The target is a DUF4399 domain-containing protein from Betaproteobacteria.

Target sequence: MRPLRPLFACLLGLPLLLQAAPAPGDGFPKEARVYFIGLKDGDVLPPTFKVKFGLKGMGVRKANEDIFDRRTGHHHLLVDQGIVPKGDIIVFSEKHIHYGKGQTEATLTLPPGPHVLTMQFADGAHISYGPQLAASVRVVVEAAAPAAQPAGKP

Starting minibinder sequence: MARSLTIEDLSPEERRLFYRQYAENAEAGGKDAEGIRRRVRRIEDPEARLLKAFFEQNLERLQRAVRQ

Backbone model:
Amino acid sequence: MRPLRPLFACLLGLPLLLQAAPAPGDGFPKEARVYFIGLKDGDVLPPTFKVKFGLKGMGVRKANEDIFDRRTGHHHLLVDQGIVPKGDIIVFSEKHIHYGKGQTEATLTLPPGPHVLTMQFADGAHISYGPQLAASVRVVVEAAAPAAQPAGKP
Amino acid sequence: MARSLTIEDLSPEERRLFYRQYAENAEAGGKDAEGIRRRVRRIEDPEARLLKAFFEQNLERLQRAVRQ
Repeated sequence: MRPLRPLFACLLGLPLLLQAAPAPGDGFPKEARVYFIGLKDGDVLPPTFKVKFGLKGMGVRKANEDIFDRRTGHHHLLVDQGIVPKGDIIVFSEKHIHYGKGQTEATLTLPPGPHVLTMQFADGAHISYGPQLAASVRVVVEAAAPAAQPAGKP
Repeated sequence: MARSLTIEDLSPEERRLFYRQYAENAEAGGKDAEGIRRRVRRIEDPEARLLKAFFEQNLERLQRAVRQ
């Protein structure tokens, strides 16, 4: 008269709840990725160029909105800076560009020479999602062309 | 030696509390992290000690981030 069903129901309820409900801060999809659209390692770029931000498995939201939604965030572009570890705050600096309005592209102006561009996704509180949602590309920015002469001047 | 805490060092409950205080400050029109700091300091849960330490260690970074 002691059926295993109450224990089975408890085990199903408790383990499924613990396994199916990720803790806050941990719940983005395993397939989630960021990537550069149109840029690749070794590209030679003019001093001013456009970058485009690809995203899979996550949604873009403005900074400071929906900040405990673990499936959304916004892009940051890091110039000559490394990946921001998961759980760290992405600082605001000249080399840490925040796209807090939900931008998926931007225009950059960089000095000539080699650069490493790192795209880092972060949540609405600017907390990095870590290496899974980061991508880097190595590019070379060429020197600006000499100024053109005005039309009609010999 | 001593290292800065990250969100990864917090319990799931502490992470949720951080995001709640952050959101409430933004909804109240807060312009920096000081409002969040005051809210965090008022939390009486003894389980929130790492959250409080995390916030104090990262105050300047959070102030810059909230302004975005």

All structures and outcomes here are computed rather than measured, with each replacement judged from a predicted interface.

Problem: Gain, loss or no change from taking binder Phe18 to Leu?

Solution: A large predicted loss. In the parent sequence, the best design so far, Phe18 sits in the first helix against target Ile127. With leucine, the binder cannot be placed reliably, suggesting that this hydrophobic contact needs the broader aromatic ring.

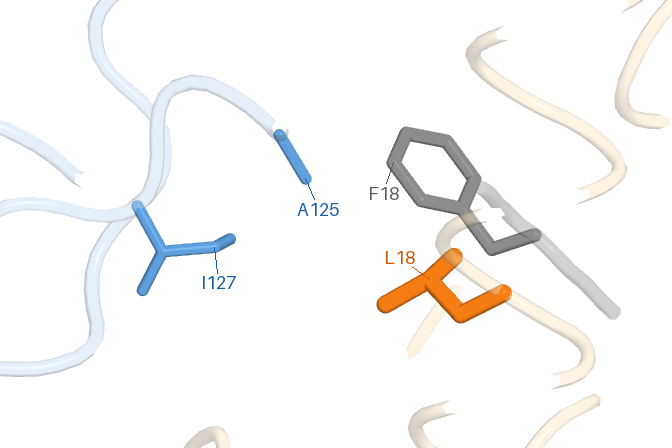
Phe18 to Leu, with the old side chain in gray, the new one in orange, and target Ala125 and Ile127 in blue. Only one of the repeated predictions is pictured each time, with dashes for its possible hydrogen bonds; some don't hold up in repeat predictions, and the text doesn't count them.

Problem: Does the binder's Tyr22 to Phe variant outperform the parent sequence?

Solution: No, it is predicted to underperform. This first-helix ring still touches target Asn64, Ile67 and Ala125, and adds His126, but the hydrogen bond to Asn64 disappears. The missing hydroxyl is the likely cause, although binder Tyr19 also stops packing against target Arg70.

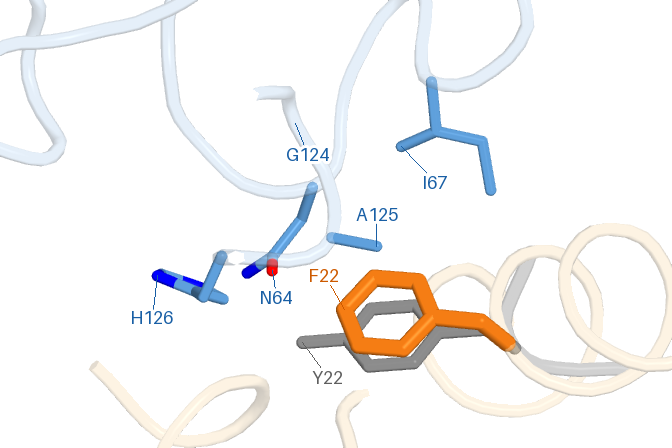
Tyr22 to Phe beside target Asn64, Ile67, Ala125 and His126.

Problem: How does Ser4 to Arg alter the way the binder recognises the target?

Solution: Predicted recognition improves. Serine in this binder loop has no lasting partner, whereas the longer, positively charged arginine forms a salt bridge with target Asp88. A close approach between two negative charges, binder Glu8 and target Asp26, also disappears, which may help. Arg4 joins the parent sequence.

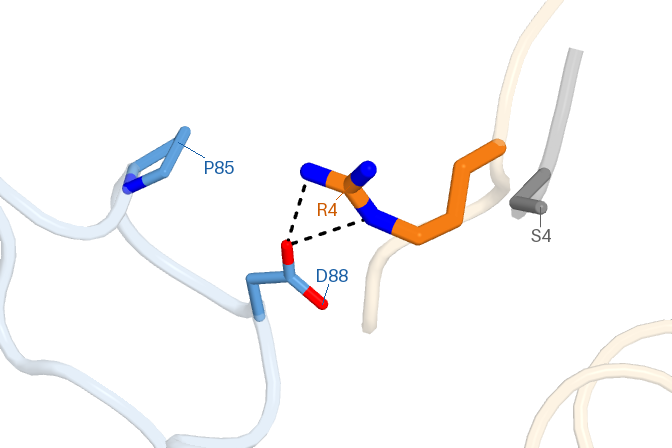
Ser4 to Arg with target Pro85 and Asp88.

Problem: Does binder Tyr19 to Met reduce affinity?

Solution: Yes, predicted affinity falls sharply. From the first helix, Tyr19 lies against target Ile67, Phe68, Asp123, Ala125 and Ile127 and hydrogen bonds to Arg70 and Asp123. The variant has no dependable docking position, probably because methionine supplies neither ring nor hydroxyl.

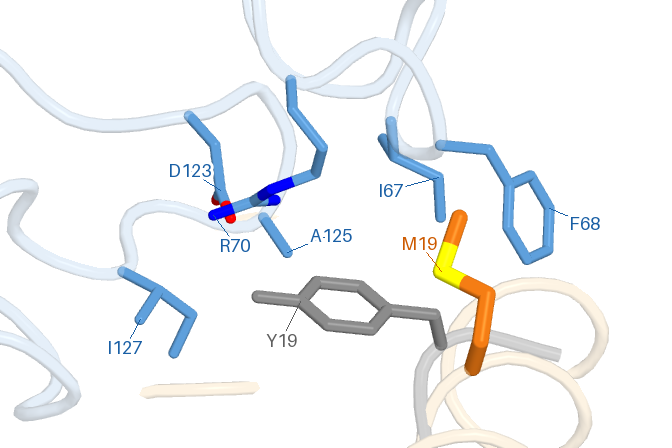
Tyr19 to Met, overlaid on the parent pose, among target Ile67, Phe68, Arg70, Asp123 and Ile127.

Problem: Gain, loss or no change from taking binder Tyr22 to Leu?

Solution: A large computed loss. Leucine keeps target Ala125 but loses Ile67 and Asn64, hydrogen bond included. Since phenylalanine preserves that packing and costs less, the ring itself seems to matter.

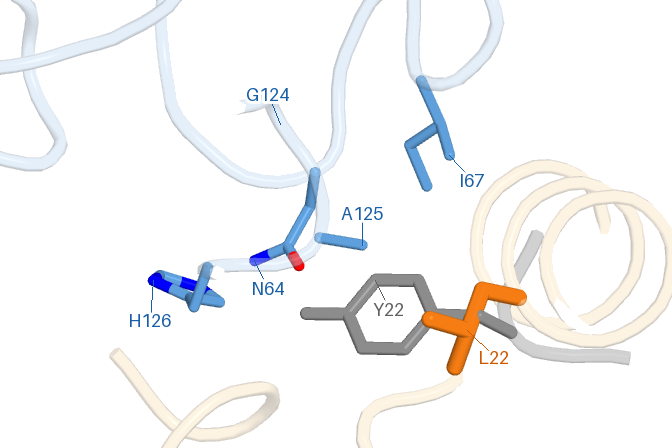
Tyr22 to Leu with target Asn64, Ile67 and Ala125.

Problem: Is it correct to say that the binder's Arg20 to Pro variant outperforms the parent sequence?

Solution: No, it is predicted to do far worse. Arg20 only grazes target Phe68, yet the variant's placement becomes uncertain. Proline lacks the backbone hydrogen that a helix relies on, so it probably distorts the first helix right beside binder Tyr19.

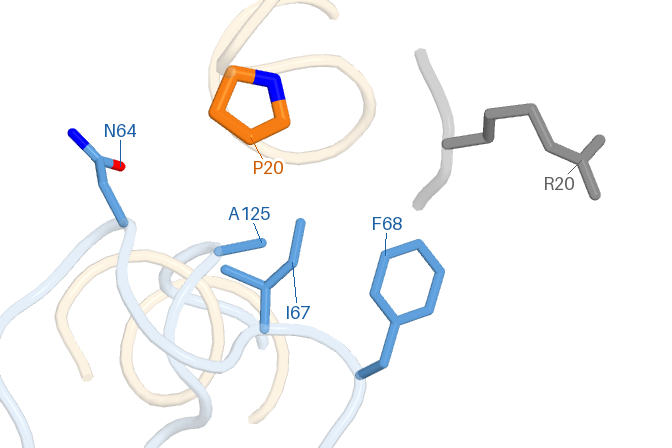
Arg20 to Pro, overlaid on the parent pose, with target Ile67 and Phe68.

Problem: How does binder Arg4 to Ala alter recognition?

Solution: Modelled recognition worsens greatly. Short, neutral alanine gives up the salt bridge to target Asp88, which likely explains much of the drop. Binder Tyr19 also loses its packing against target Asp123.

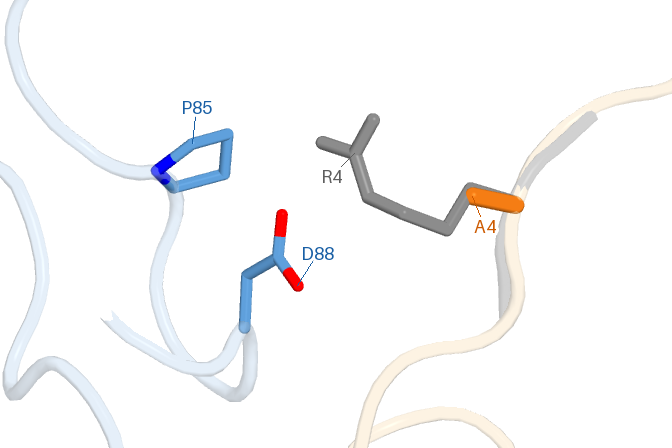
Arg4 to Ala with target Pro85 and Asp88.

Problem: Does binder Asn58 to Met reduce affinity?

Solution: Yes, expected affinity drops steeply. Asn58, in the third helix, rests on target Ile89. Methionine might seem a natural partner for isoleucine, but no convincing complex emerges. Its length may be hard to accommodate, though the contacts do not settle this.

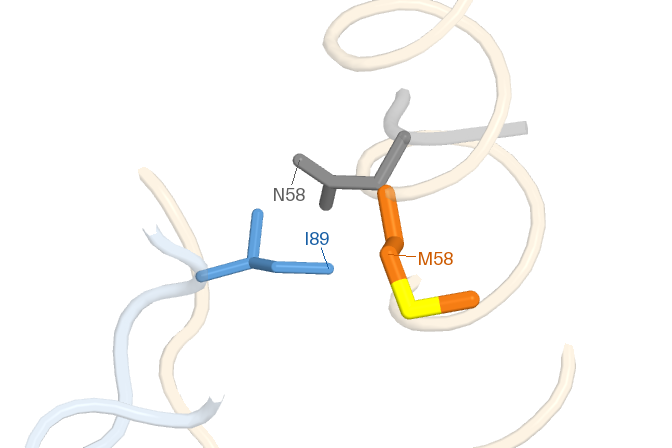
Asn58 to Met beside target Ile89.

Problem: Gain, loss or no change from taking binder Tyr22 to Gln?

Solution: A large predicted loss. Glutamine could in principle hydrogen bond to target Asn64, as tyrosine does, but the binder finds no well-defined position. A flexible polar side chain apparently cannot replace the ring against target Ile67 and Ala125.

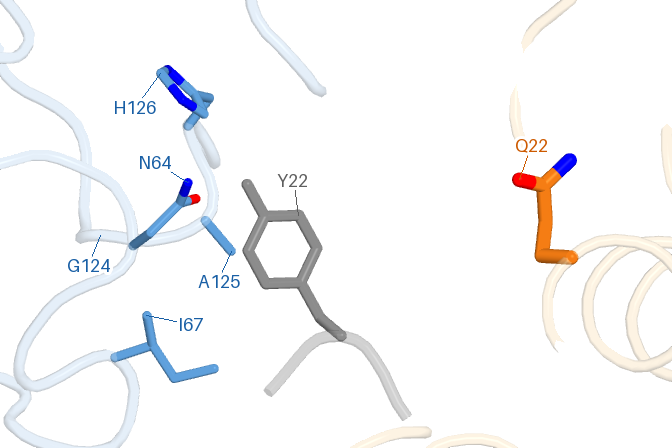
Tyr22 to Gln, overlaid on the parent pose, with target Asn64, Ile67 and Ala125.

Problem: With Arg4 now in the binder, does Tyr22 to Phe outperform the parent sequence?

Solution: No, it underperforms in the prediction. The ring keeps its packing but again loses the hydrogen bond to target Asn64, while binder Arg61 stops packing against target Ile89. The loop's salt bridge does not seem to make the hydroxyl dispensable.

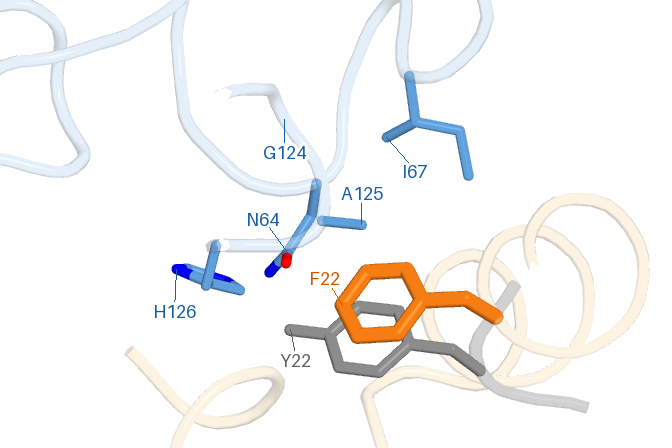
Tyr22 to Phe near target Asn64, Ile67, Ala125 and His126.

Problem: How does binder Val66 to Gln alter recognition?

Solution: Predicted recognition becomes much worse. Val66, in the third helix, makes a backbone hydrogen bond to target Asn64, which glutamine merely brushes. Both residues have the same backbone groups, so the longer, polar side chain may act indirectly, changing how the helix end sits.

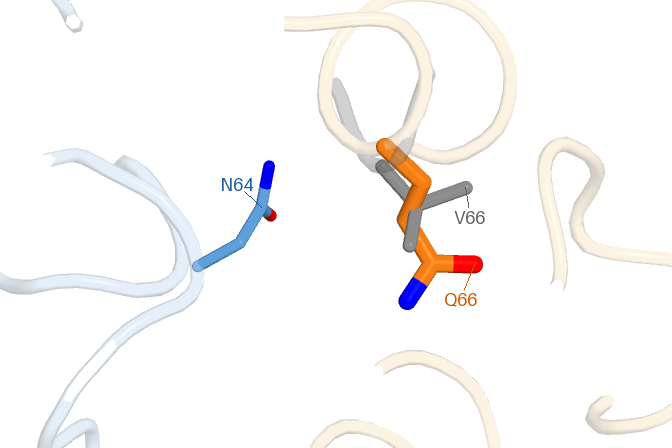
Val66 to Gln beside target Asn64.

Problem: Does binder Arg4 to Met reduce affinity?

Solution: Yes, computed affinity decreases. Methionine has much of arginine's length, but forms no salt bridge with target Asp88 and finds no other stable contact. Together with serine and alanine, it points to charge as the useful feature.

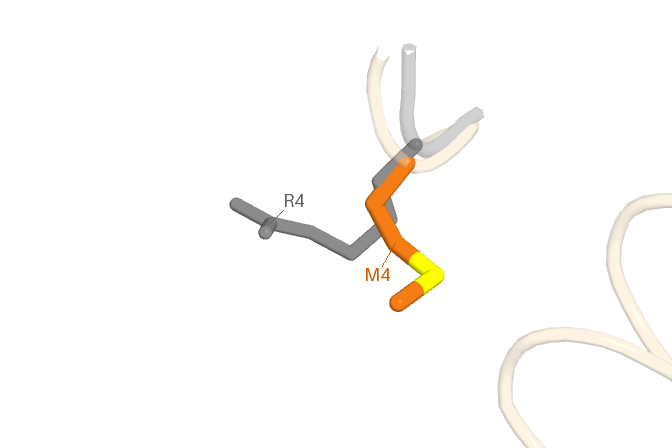
Arg4 to Met, with the parent binder overlaid on the new pose and no target residue near enough to draw.

Problem: Gain, loss or no change from taking binder Ala23 to Val?

Solution: A predicted loss. In the first helix, alanine nestles against target Ile67 and Phe68, while valine retains only Ile67. Its branched side chain may be too bulky here, and is also generally less suited to a helix.

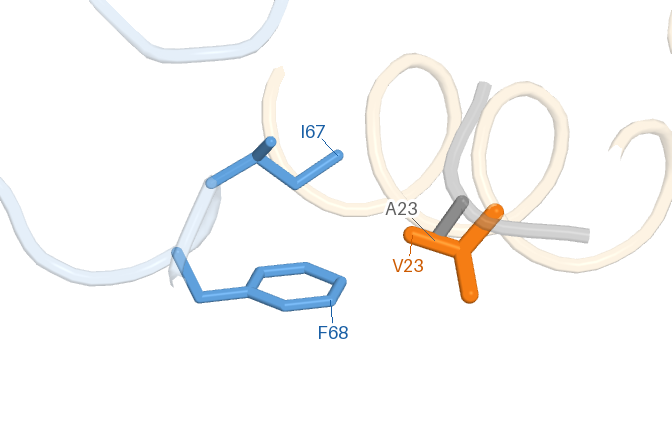
Ala23 to Val with target Ile67 and Phe68.

Problem: Does the binder's Gln21 to Ala variant outperform the parent sequence?

Solution: Yes, it is predicted to do better. Neither residue at this first-helix position touches the target consistently, and binder Phe54 loses its packing against target Ile89, so the contacts do not explain the gain. Alanine favors helices and may steady the one carrying binder Phe18, Tyr19 and Tyr22. Ala21 joins Arg4 in the parent sequence.

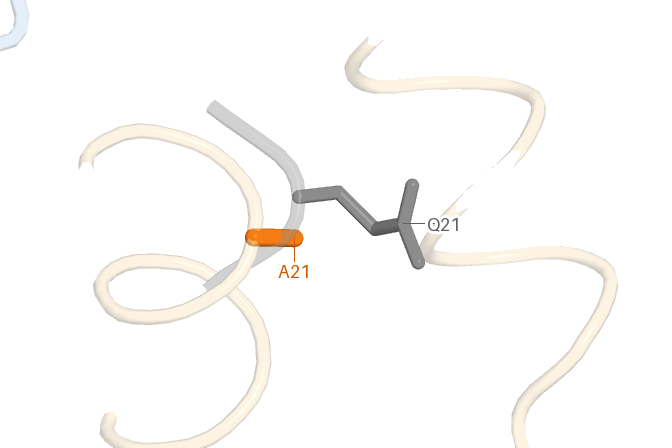
Gln21 to Ala, with no target residue close enough to show.

Problem: How does binder Ala65 to Leu alter recognition?

Solution: Modelled recognition worsens. Ala65, in the third helix, touches target His126 and makes a backbone hydrogen bond to it. Leucine still touches His126 and adds target Ile89 and Val91, while binder Phe54 returns to Ile89, but the hydrogen bond is gone. The extra hydrophobic contact apparently does not repay that loss.

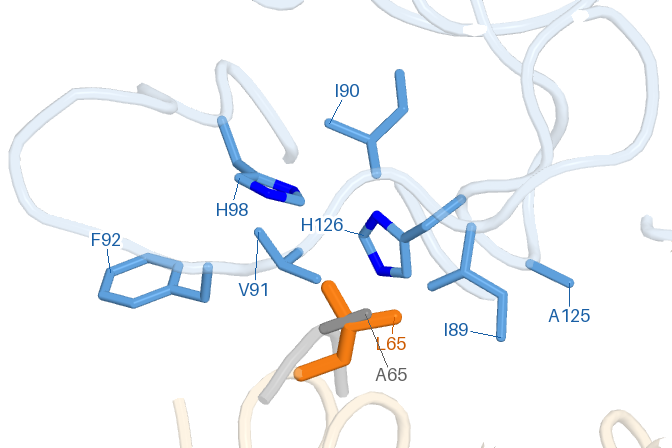
Ala65 to Leu among target Ile89, Val91, Phe92 and His126.

Problem: With both Arg4 and Ala21 in the binder, does Tyr22 to Phe reduce affinity?

Solution: Yes, predicted affinity decreases. Packing against target Asn64, Ile67 and Ala125 survives, and only the hydrogen bond to Asn64 disappears. This is the clearest sign that the hydroxyl itself contributes.

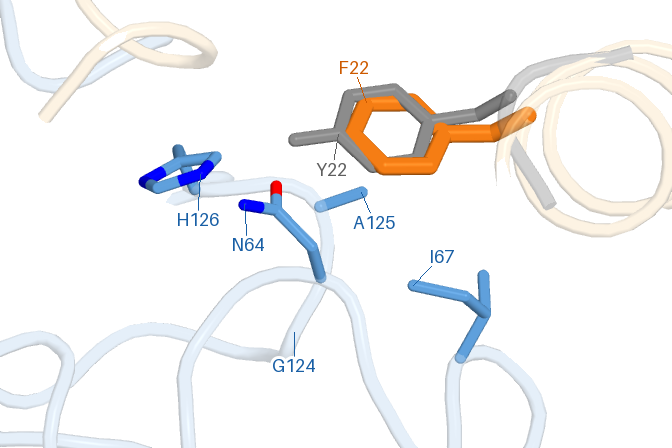
Tyr22 to Phe with target Asn64, Ile67 and Ala125.

Problem: Gain, loss or no change from taking binder Ile7 to Glu?

Solution: A large computed loss. This loop residue lies against target Gly87 and Ile127, and its backbone hydrogen bonds to that of Gly87. Glutamate keeps these contacts and adds a salt bridge with target Arg70, but the binder shifts position. Placing a charge against hydrophobic Ile127 probably costs more than the bridge returns.

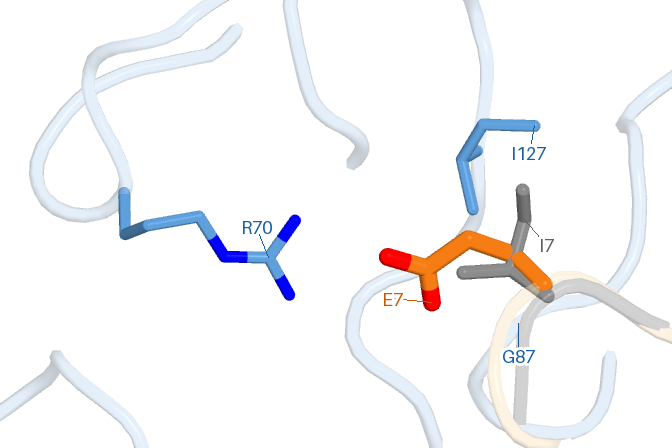
Ile7 to Glu with target Arg70, Gly87 and Ile127.

The best design overall carries Ser4 to Arg and Gln21 to Ala. It is predicted to bind far better than the starting sequence, with a confidently modelled interface.

Final minibinder sequence: MARRLTIEDLSPEERRLFYRAYAENAEAGGKDAEGIRRRVRRIEDPEARLLKAFFEQNLERLQRAVRQ

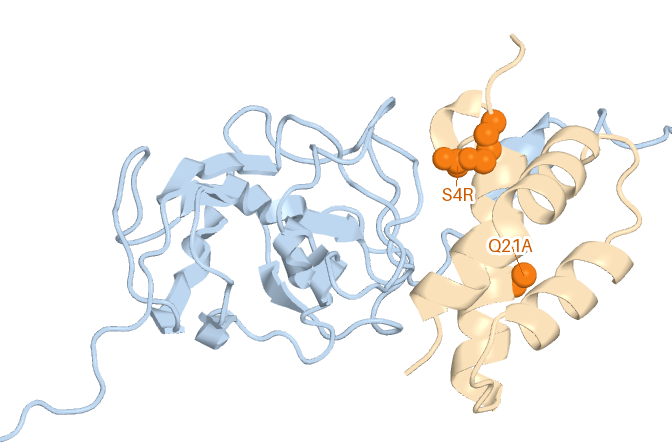
The final complex, with the target in pale blue, the binder in pale orange, and binder Arg4 and Ala21 as orange spheres.

The predictions favor a binder with three aromatic residues on its first helix: Phe18 against target Ile127, Tyr19 spanning the patch around target Ile67 and Ile127 while hydrogen bonding to Asp123, and Tyr22 offering both a ring for packing and a hydroxyl for target Asn64. Alanine is preferred at binder position 23, where space seems tight, and at 21, perhaps for helix stability. In the binder's opening loop, they favor positively charged Arg4 facing target Asp88 and hydrophobic Ile7 beside target Ile127. In its third helix, they favor compact Asn58 against target Ile89, along with Ala65 and Val66, where larger replacements lose backbone hydrogen bonds.

They argue against proline within the first helix, removal of those aromatic rings, negative charge at binder position 7, and added bulk at binder positions 23, 58, 65 and 66. On this target, a new contact seems to be worth little if it disturbs the existing fit.